# Designing a minibinder for a Ferrovum helix-turn-helix protein

The target is a helix-turn-helix domain-containing protein from Ferrovum.

Target sequence: MRTIVVTPPLSTPEVKTLGDLGRHVRHRRTKSGLRIDDAAALCGVASGSMSKLENGQVGMSTDKLLRILDGLGLVLMVVSREDVGELLASHRETPSK

Starting binder: HEDDESDEEFERHFRRLMRLLRRFIAAFAGGNEEAMREIVAEIARRLERVSSKTRAAFYRELAKLPPEVRHRFLDLLAEYRREAEAAQ

Here is the predicted structure of the unmutated complex.
Amino acid sequence: MRTIVVTPPLSTPEVKTLGDLGRHVRHRRTKSGLRIDDAAALCGVASGSMSKLENGQVGMSTDKLLRILDGLGLVLMVVSREDVGELLASHRETPSK
Amino acid sequence: HEDDESDEEFERHFRRLMRLLRRFIAAFAGGNEEAMREIVAEIARRLERVSSKTRAAFYRELAKLPPEVRHRFLDLLAEYRREAEAAQ
């Protein structure tokens, strides 16, 4: 597909499922105007791996997942469930650009 | 059409893109926001007219840059494409 439609941003950085993660990835890619094959080259993965992650599909190695996030400038944070509320409140009060 | 690029054309396009990327890195180091935007715009326009092979080669080189430089490039690329879409 030559025209890239920017998907909606998610309202929360909290990831509960692969579907949530896939939507964050798709938003970041489409916001940057990257074709799937361009993003794959940037992240050092096959185009099928990009599509698989964006659609929330299982079977991707953790190494590929982390490479995709790094290539697109996304970071995973591991926090305890007890700390999630404060982290999410902080995110709303000090949004980055 | 976009995949009809000869080896000679690939080398020419890739060299031009690499010169532009080096100028972007210099503009980033100098904090020159206006130059960064101008360079990203030119790279974006050229990427629309080259083969998928040339685009892949460019993004592989972009991937080698420090994260802060790479991510600034991507932010400016998104800005350029949003503005170009709005102008249509």

All structures and outcomes here are computed predictions, not laboratory measurements.

## 1. L74Y

Q: What does L74Y, in the binder's helix 4, do to the starting baseline?

A: The mutant comes out far behind in the prediction. Tyrosine keeps leucine's contact with target L42, reaches target G71 and L72, and hydrogen-bonds to the G71 backbone, while binder A78 loses target K31. The larger ring may shift the helix, outweighing its extra contacts.

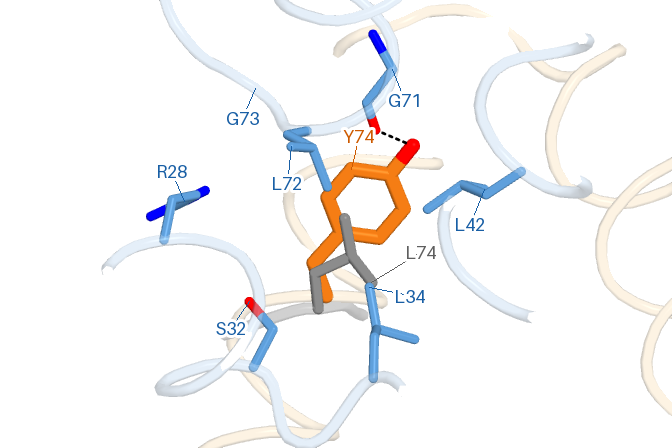
L74Y near target L42, G71 and L72, with the old side chain gray, the new one orange and target residues blue. Only one of the repeated predictions is pictured each time, with dashes for its possible hydrogen bonds; only those that persist from model to model count as bonds in the text.

## 2. E2P

Q: How does E2P, in the binder's opening loop, fare?

A: It comes out level and is not kept. Glutamate forms salt bridges with target R2 and R35, whereas proline only grazes R2, so those bridges seem to contribute little.

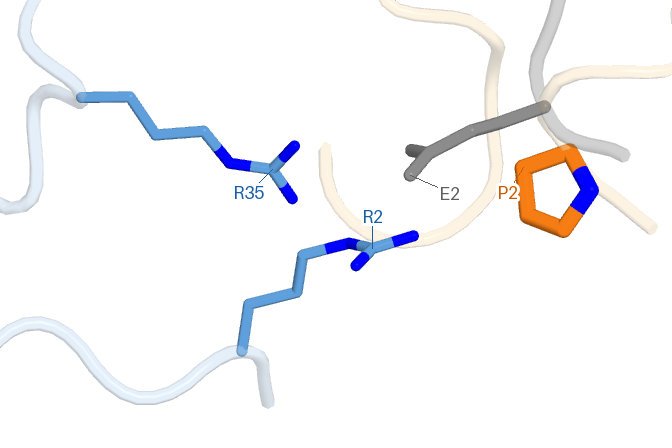
E2P with target R2 and R35.

## 3. Y59F/A78Q

Q: What follows from Y59F/A78Q, in helices 3 and 4?

A: The prediction is level, and the baseline stays. Like tyrosine, F59 lies against target L34, D38, A41 and L42, suggesting that the hydroxyl is dispensable. Q78 retains alanine's contact with target K31, and binder R70 gains one with target L42.

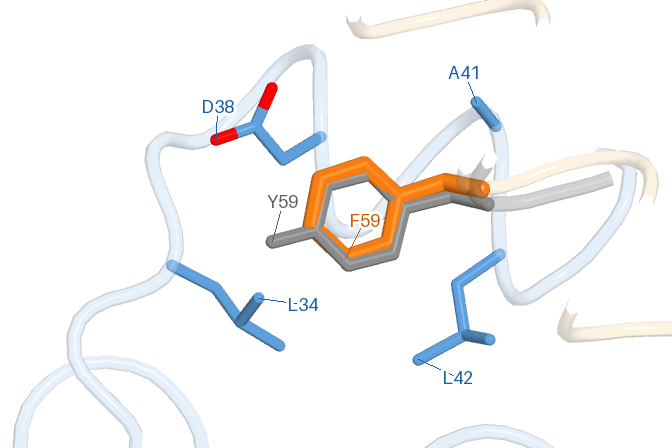
Y59F with target L34, D38, A41 and L42.

## 4. R55K/A63L

Q: Where does R55K/A63L, both in helix 3, leave the design?

A: Far behind in the prediction, with no reliable placement on the target. In the baseline, R55 rests against target R35 and forms a salt bridge with target D38, while A63 meets target L42. Lysine's shorter reach or leucine's bulk could be responsible.

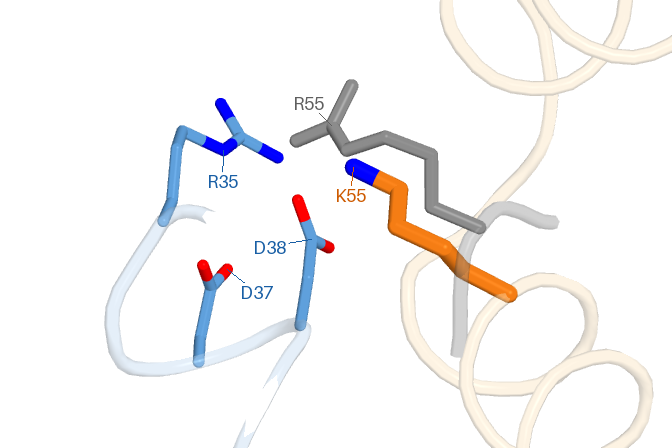
R55K with target R35, D37 and D38.

## 5. S52D/A63P

Q: What happens with S52D/A63P, also in helix 3?

A: This mutant comes out far behind. D52 gains a salt bridge to target R35, where serine only brushed target D37, and P63 still meets target L42. Proline may distort the helix, though neither replacement is tested alone.

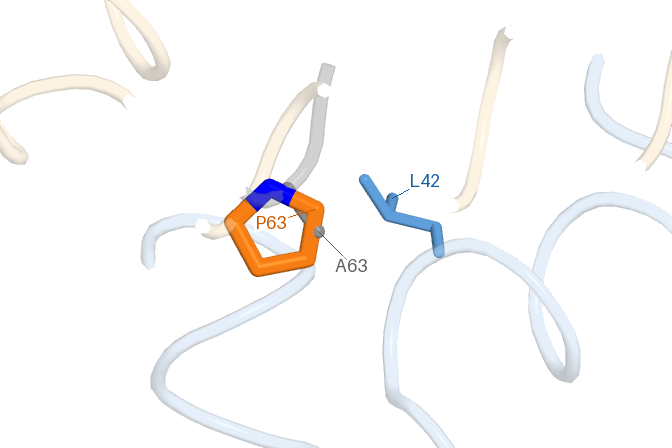
A63P with target L42.

## 6. E2K/D75N

Q: How does E2K/D75N, in the opening loop and helix 4, compare?

A: It comes out even with the baseline and is set aside. K2 trades salt bridges to target R2 and R35 for a like charge near R35, and N75 gives up aspartate's bridge to target R28. These pairings appear dispensable, perhaps because water screens them.

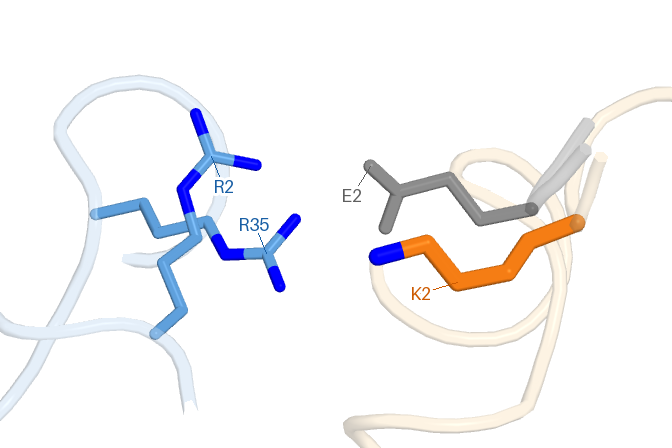
E2K with target R2 and R35.

## 7. Y59F/R81H

Q: What comes of Y59F/R81H, in helices 3 and 4?

A: The pair comes out ahead in the prediction and becomes the baseline. F59 covers target L34, D38, A41 and L42 as tyrosine did, and H81 takes over arginine's contact with target G33. The contacts do not explain the gain. Y59F was level alongside A78Q, which hints at a role for R81H without isolating it.

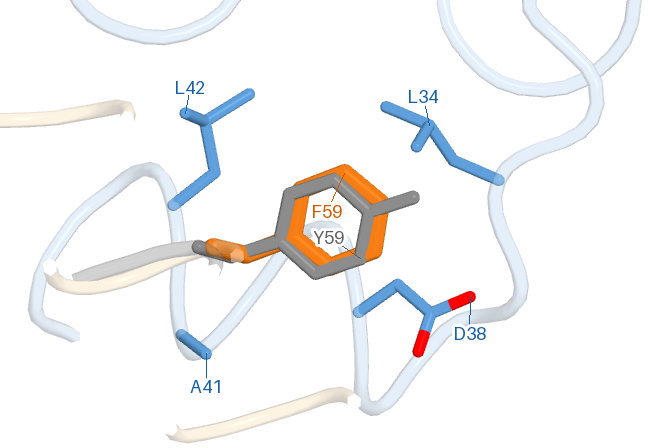
Y59F with target L34, D38, A41 and L42.

## 8. L62Y

Q: How does helix 3 take L62Y?

A: The mutant comes out behind. Tyrosine touches target L42 as leucine did, but binder A63 and L74 lose that residue, and binder R60 loses target A41. Although binder L77 gains target L34, the ring seems to crowd its neighbours away.

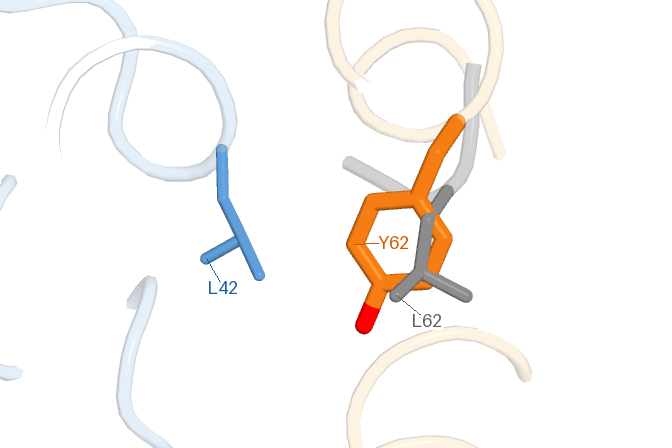
L62Y with target L42.

## 9. H71D

Q: What is the effect of H71D, in helix 4?

A: It comes out ahead in the prediction and joins the baseline. Histidine rests against target G73, which aspartate hardly reaches, so added contact is not the explanation. A smaller or negatively charged side chain may suit this edge of the site.

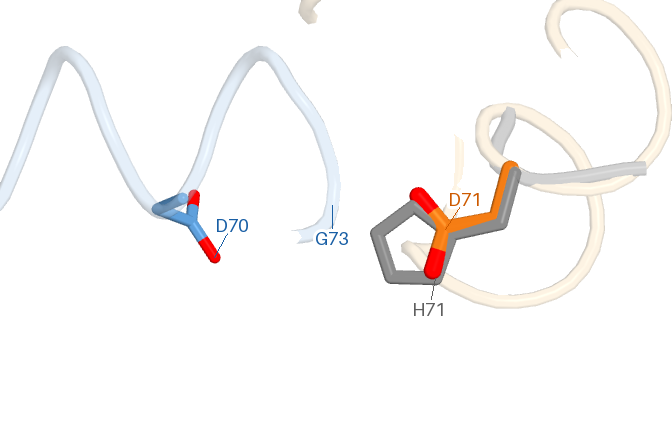
H71D with target D70 and G73.

## 10. A63G

Q: What does A63G do in helix 3?

A: The result is level, so alanine stays. Glycine gives up most of the contact with target L42, suggesting that alanine's methyl group adds little.

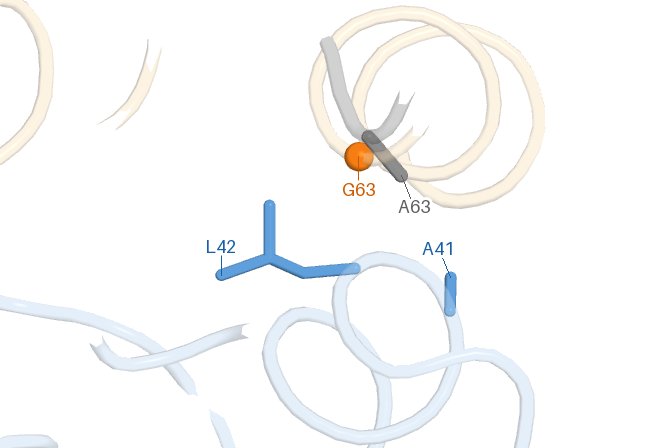
A63G with target A41 and L42.

## 11. D75S

Q: How does D75S, in helix 4, fare?

A: It ties with the baseline and is not kept. Serine loses the salt bridge to target R28 and finds no lasting partner, again suggesting that this bridge is optional.

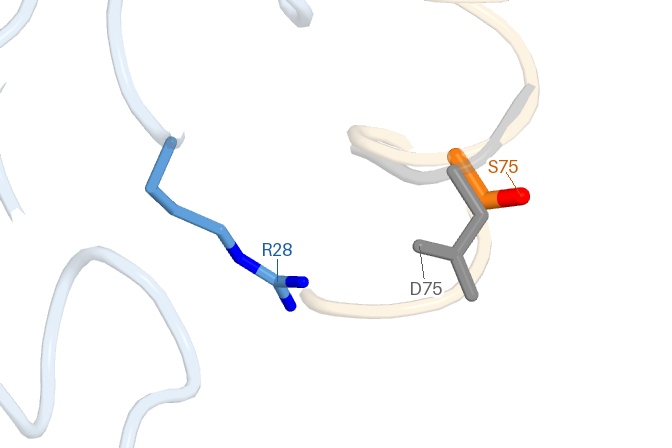
D75S with target R28.

## 12. L77Y

Q: Where does L77Y, in helix 4, leave the design?

A: Level in the prediction, so leucine remains. Tyrosine meets target L34 instead of S32, while binder A78 moves from target K31 to S32. This position apparently has room for a ring.

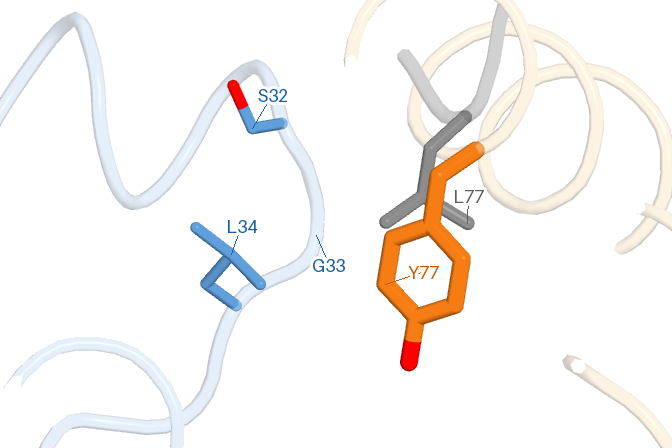
L77Y with target S32, G33 and L34.

## 13. L74F/L77M

Q: What happens when helix 4 carries L74F/L77M?

A: The mutant comes out behind. F74 keeps target L42 but swaps target L72 for L34, and M77 largely withdraws from target S32. Binder R70 loses its contact with target L42 and its hydrogen bond to target D70. Together with L74Y, this suggests that rings fit poorly at binder position 74, although L77M may contribute.

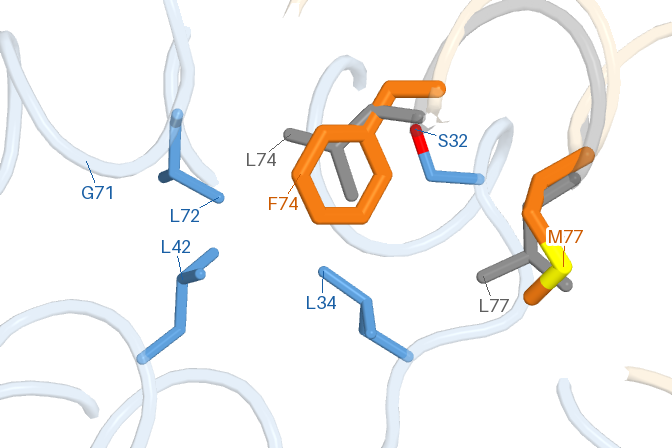
L74F/L77M with target S32, L34, L42, G71 and L72.

## 14. E48G/R70K

Q: How does E48G/R70K, in helices 2 and 4, compare?

A: It comes out even, leaving the baseline unchanged. Neither E48 nor G48 consistently reaches the target. K70 loses arginine's contact with target L42 and salt bridge to target D70, but keeps the hydrogen bond to the D70 backbone and adds one to target G71, which may compensate.

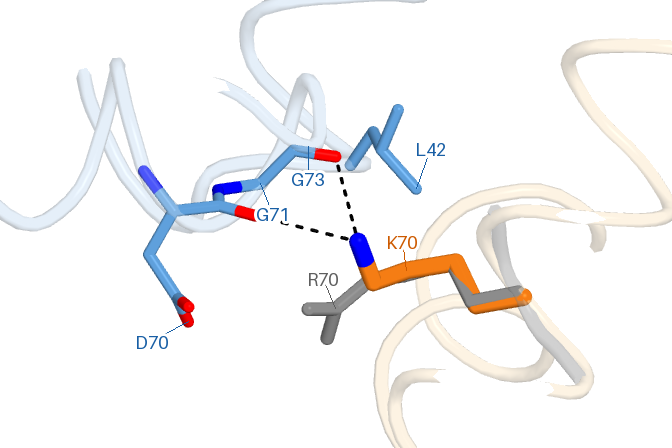
R70K with target L42, D70, G71 and G73.

## 15. A63V

Q: What follows from A63V, in helix 3?

A: The prediction puts it behind. Valine still meets target L42, but binder R70 no longer does. Space seems tight here: glycine is tolerated, while every mutant with a larger residue falls behind. Valine's branching also suits helices less well.

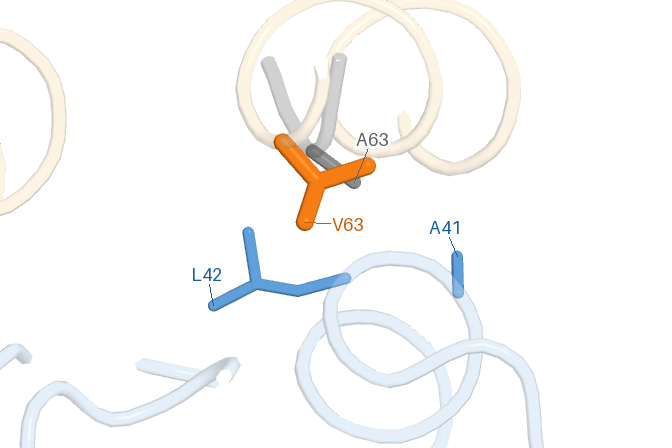
A63V with target A41 and L42.

## 16. F59S/H81T

Q: What does F59S/H81T do, across helices 3 and 4?

A: It comes out far behind. S59 still meets target A41 and L42 and hydrogen-bonds to the target D38 backbone, but loses the ring's packing against L34 and D38. T81 only skims target G33 and nearby residues. Binder R70 loses target L42, while binder E48 gains a salt bridge to target R35. Uncovering the hydrophobic patch is a plausible cause, though H81T may share the blame.

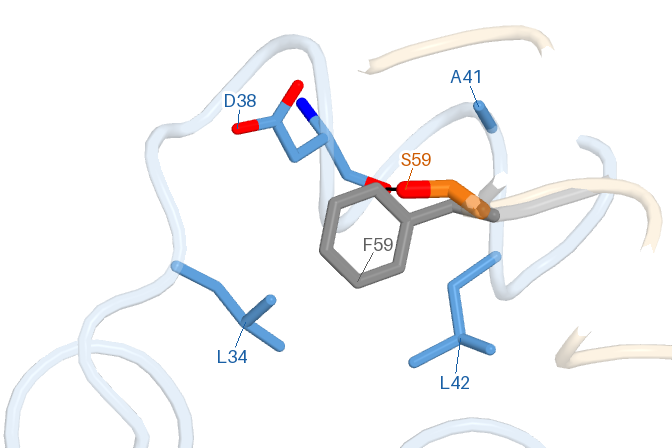
F59S with target L34, D38, A41 and L42.

## 17. E85V

Q: How does E85V, in helix 4, fare?

A: It comes out level and is not kept. Glutamate only brushes target V6, and valine makes no persistent contact, so this position seems peripheral.

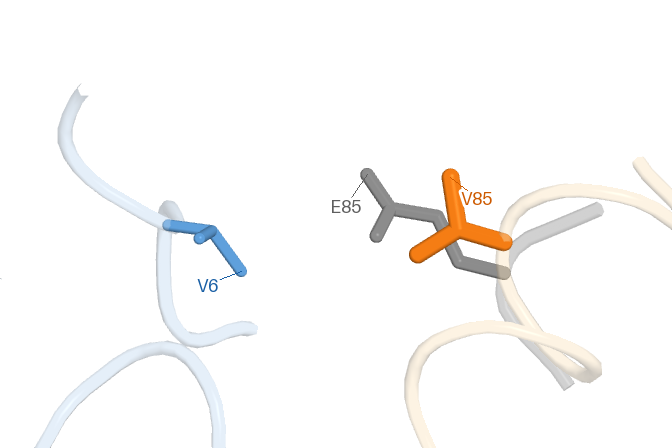
E85V with target V6.

## The resulting design

The best design carries Y59F/H71D/R81H and comes out far ahead of the start in the prediction, with a confidently modelled interface.

Final binder: HEDDESDEEFERHFRRLMRLLRRFIAAFAGGNEEAMREIVAEIARRLERVSSKTRAAFFRELAKLPPEVRDRFLDLLAEYHREAEAAQ

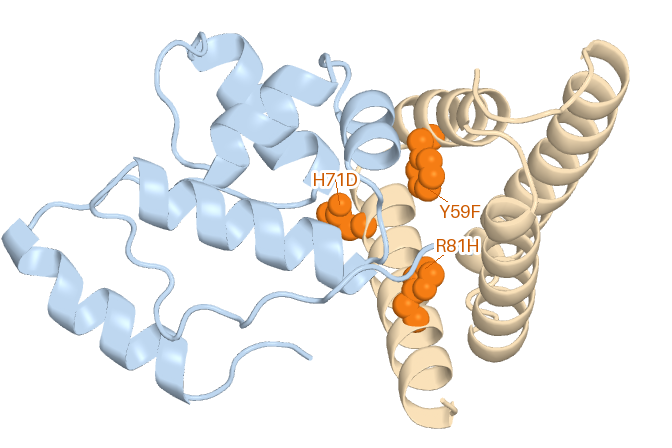
The final complex, with the target pale blue, the binder pale orange and the side chains that differ from the start as orange spheres.

## What this target wants

The predictions favor a close fit of binder helices 3 and 4 around target L42 and neighbouring L34, A41 and L72. On the binder, that means phenylalanine at 59, leucines at 62 and 74, and a small residue such as alanine at 63. They also favor aspartate over histidine at 71, and histidine at 81 when paired with F59.

Binder R55 pairs with target D38 and is prudent to keep, though it is never changed alone. At binder position 70, arginine or lysine can hydrogen-bond to the target backbone. Binder positions 2, 75, 77 and 85 tolerate the replacements tried, even when salt bridges disappear.

The predictions argue against aromatic rings at binder positions 62 and 74, residues larger than alanine at 63, and probably a small polar residue at 59. Extra contacts do not appear to repay disturbed packing around target L42.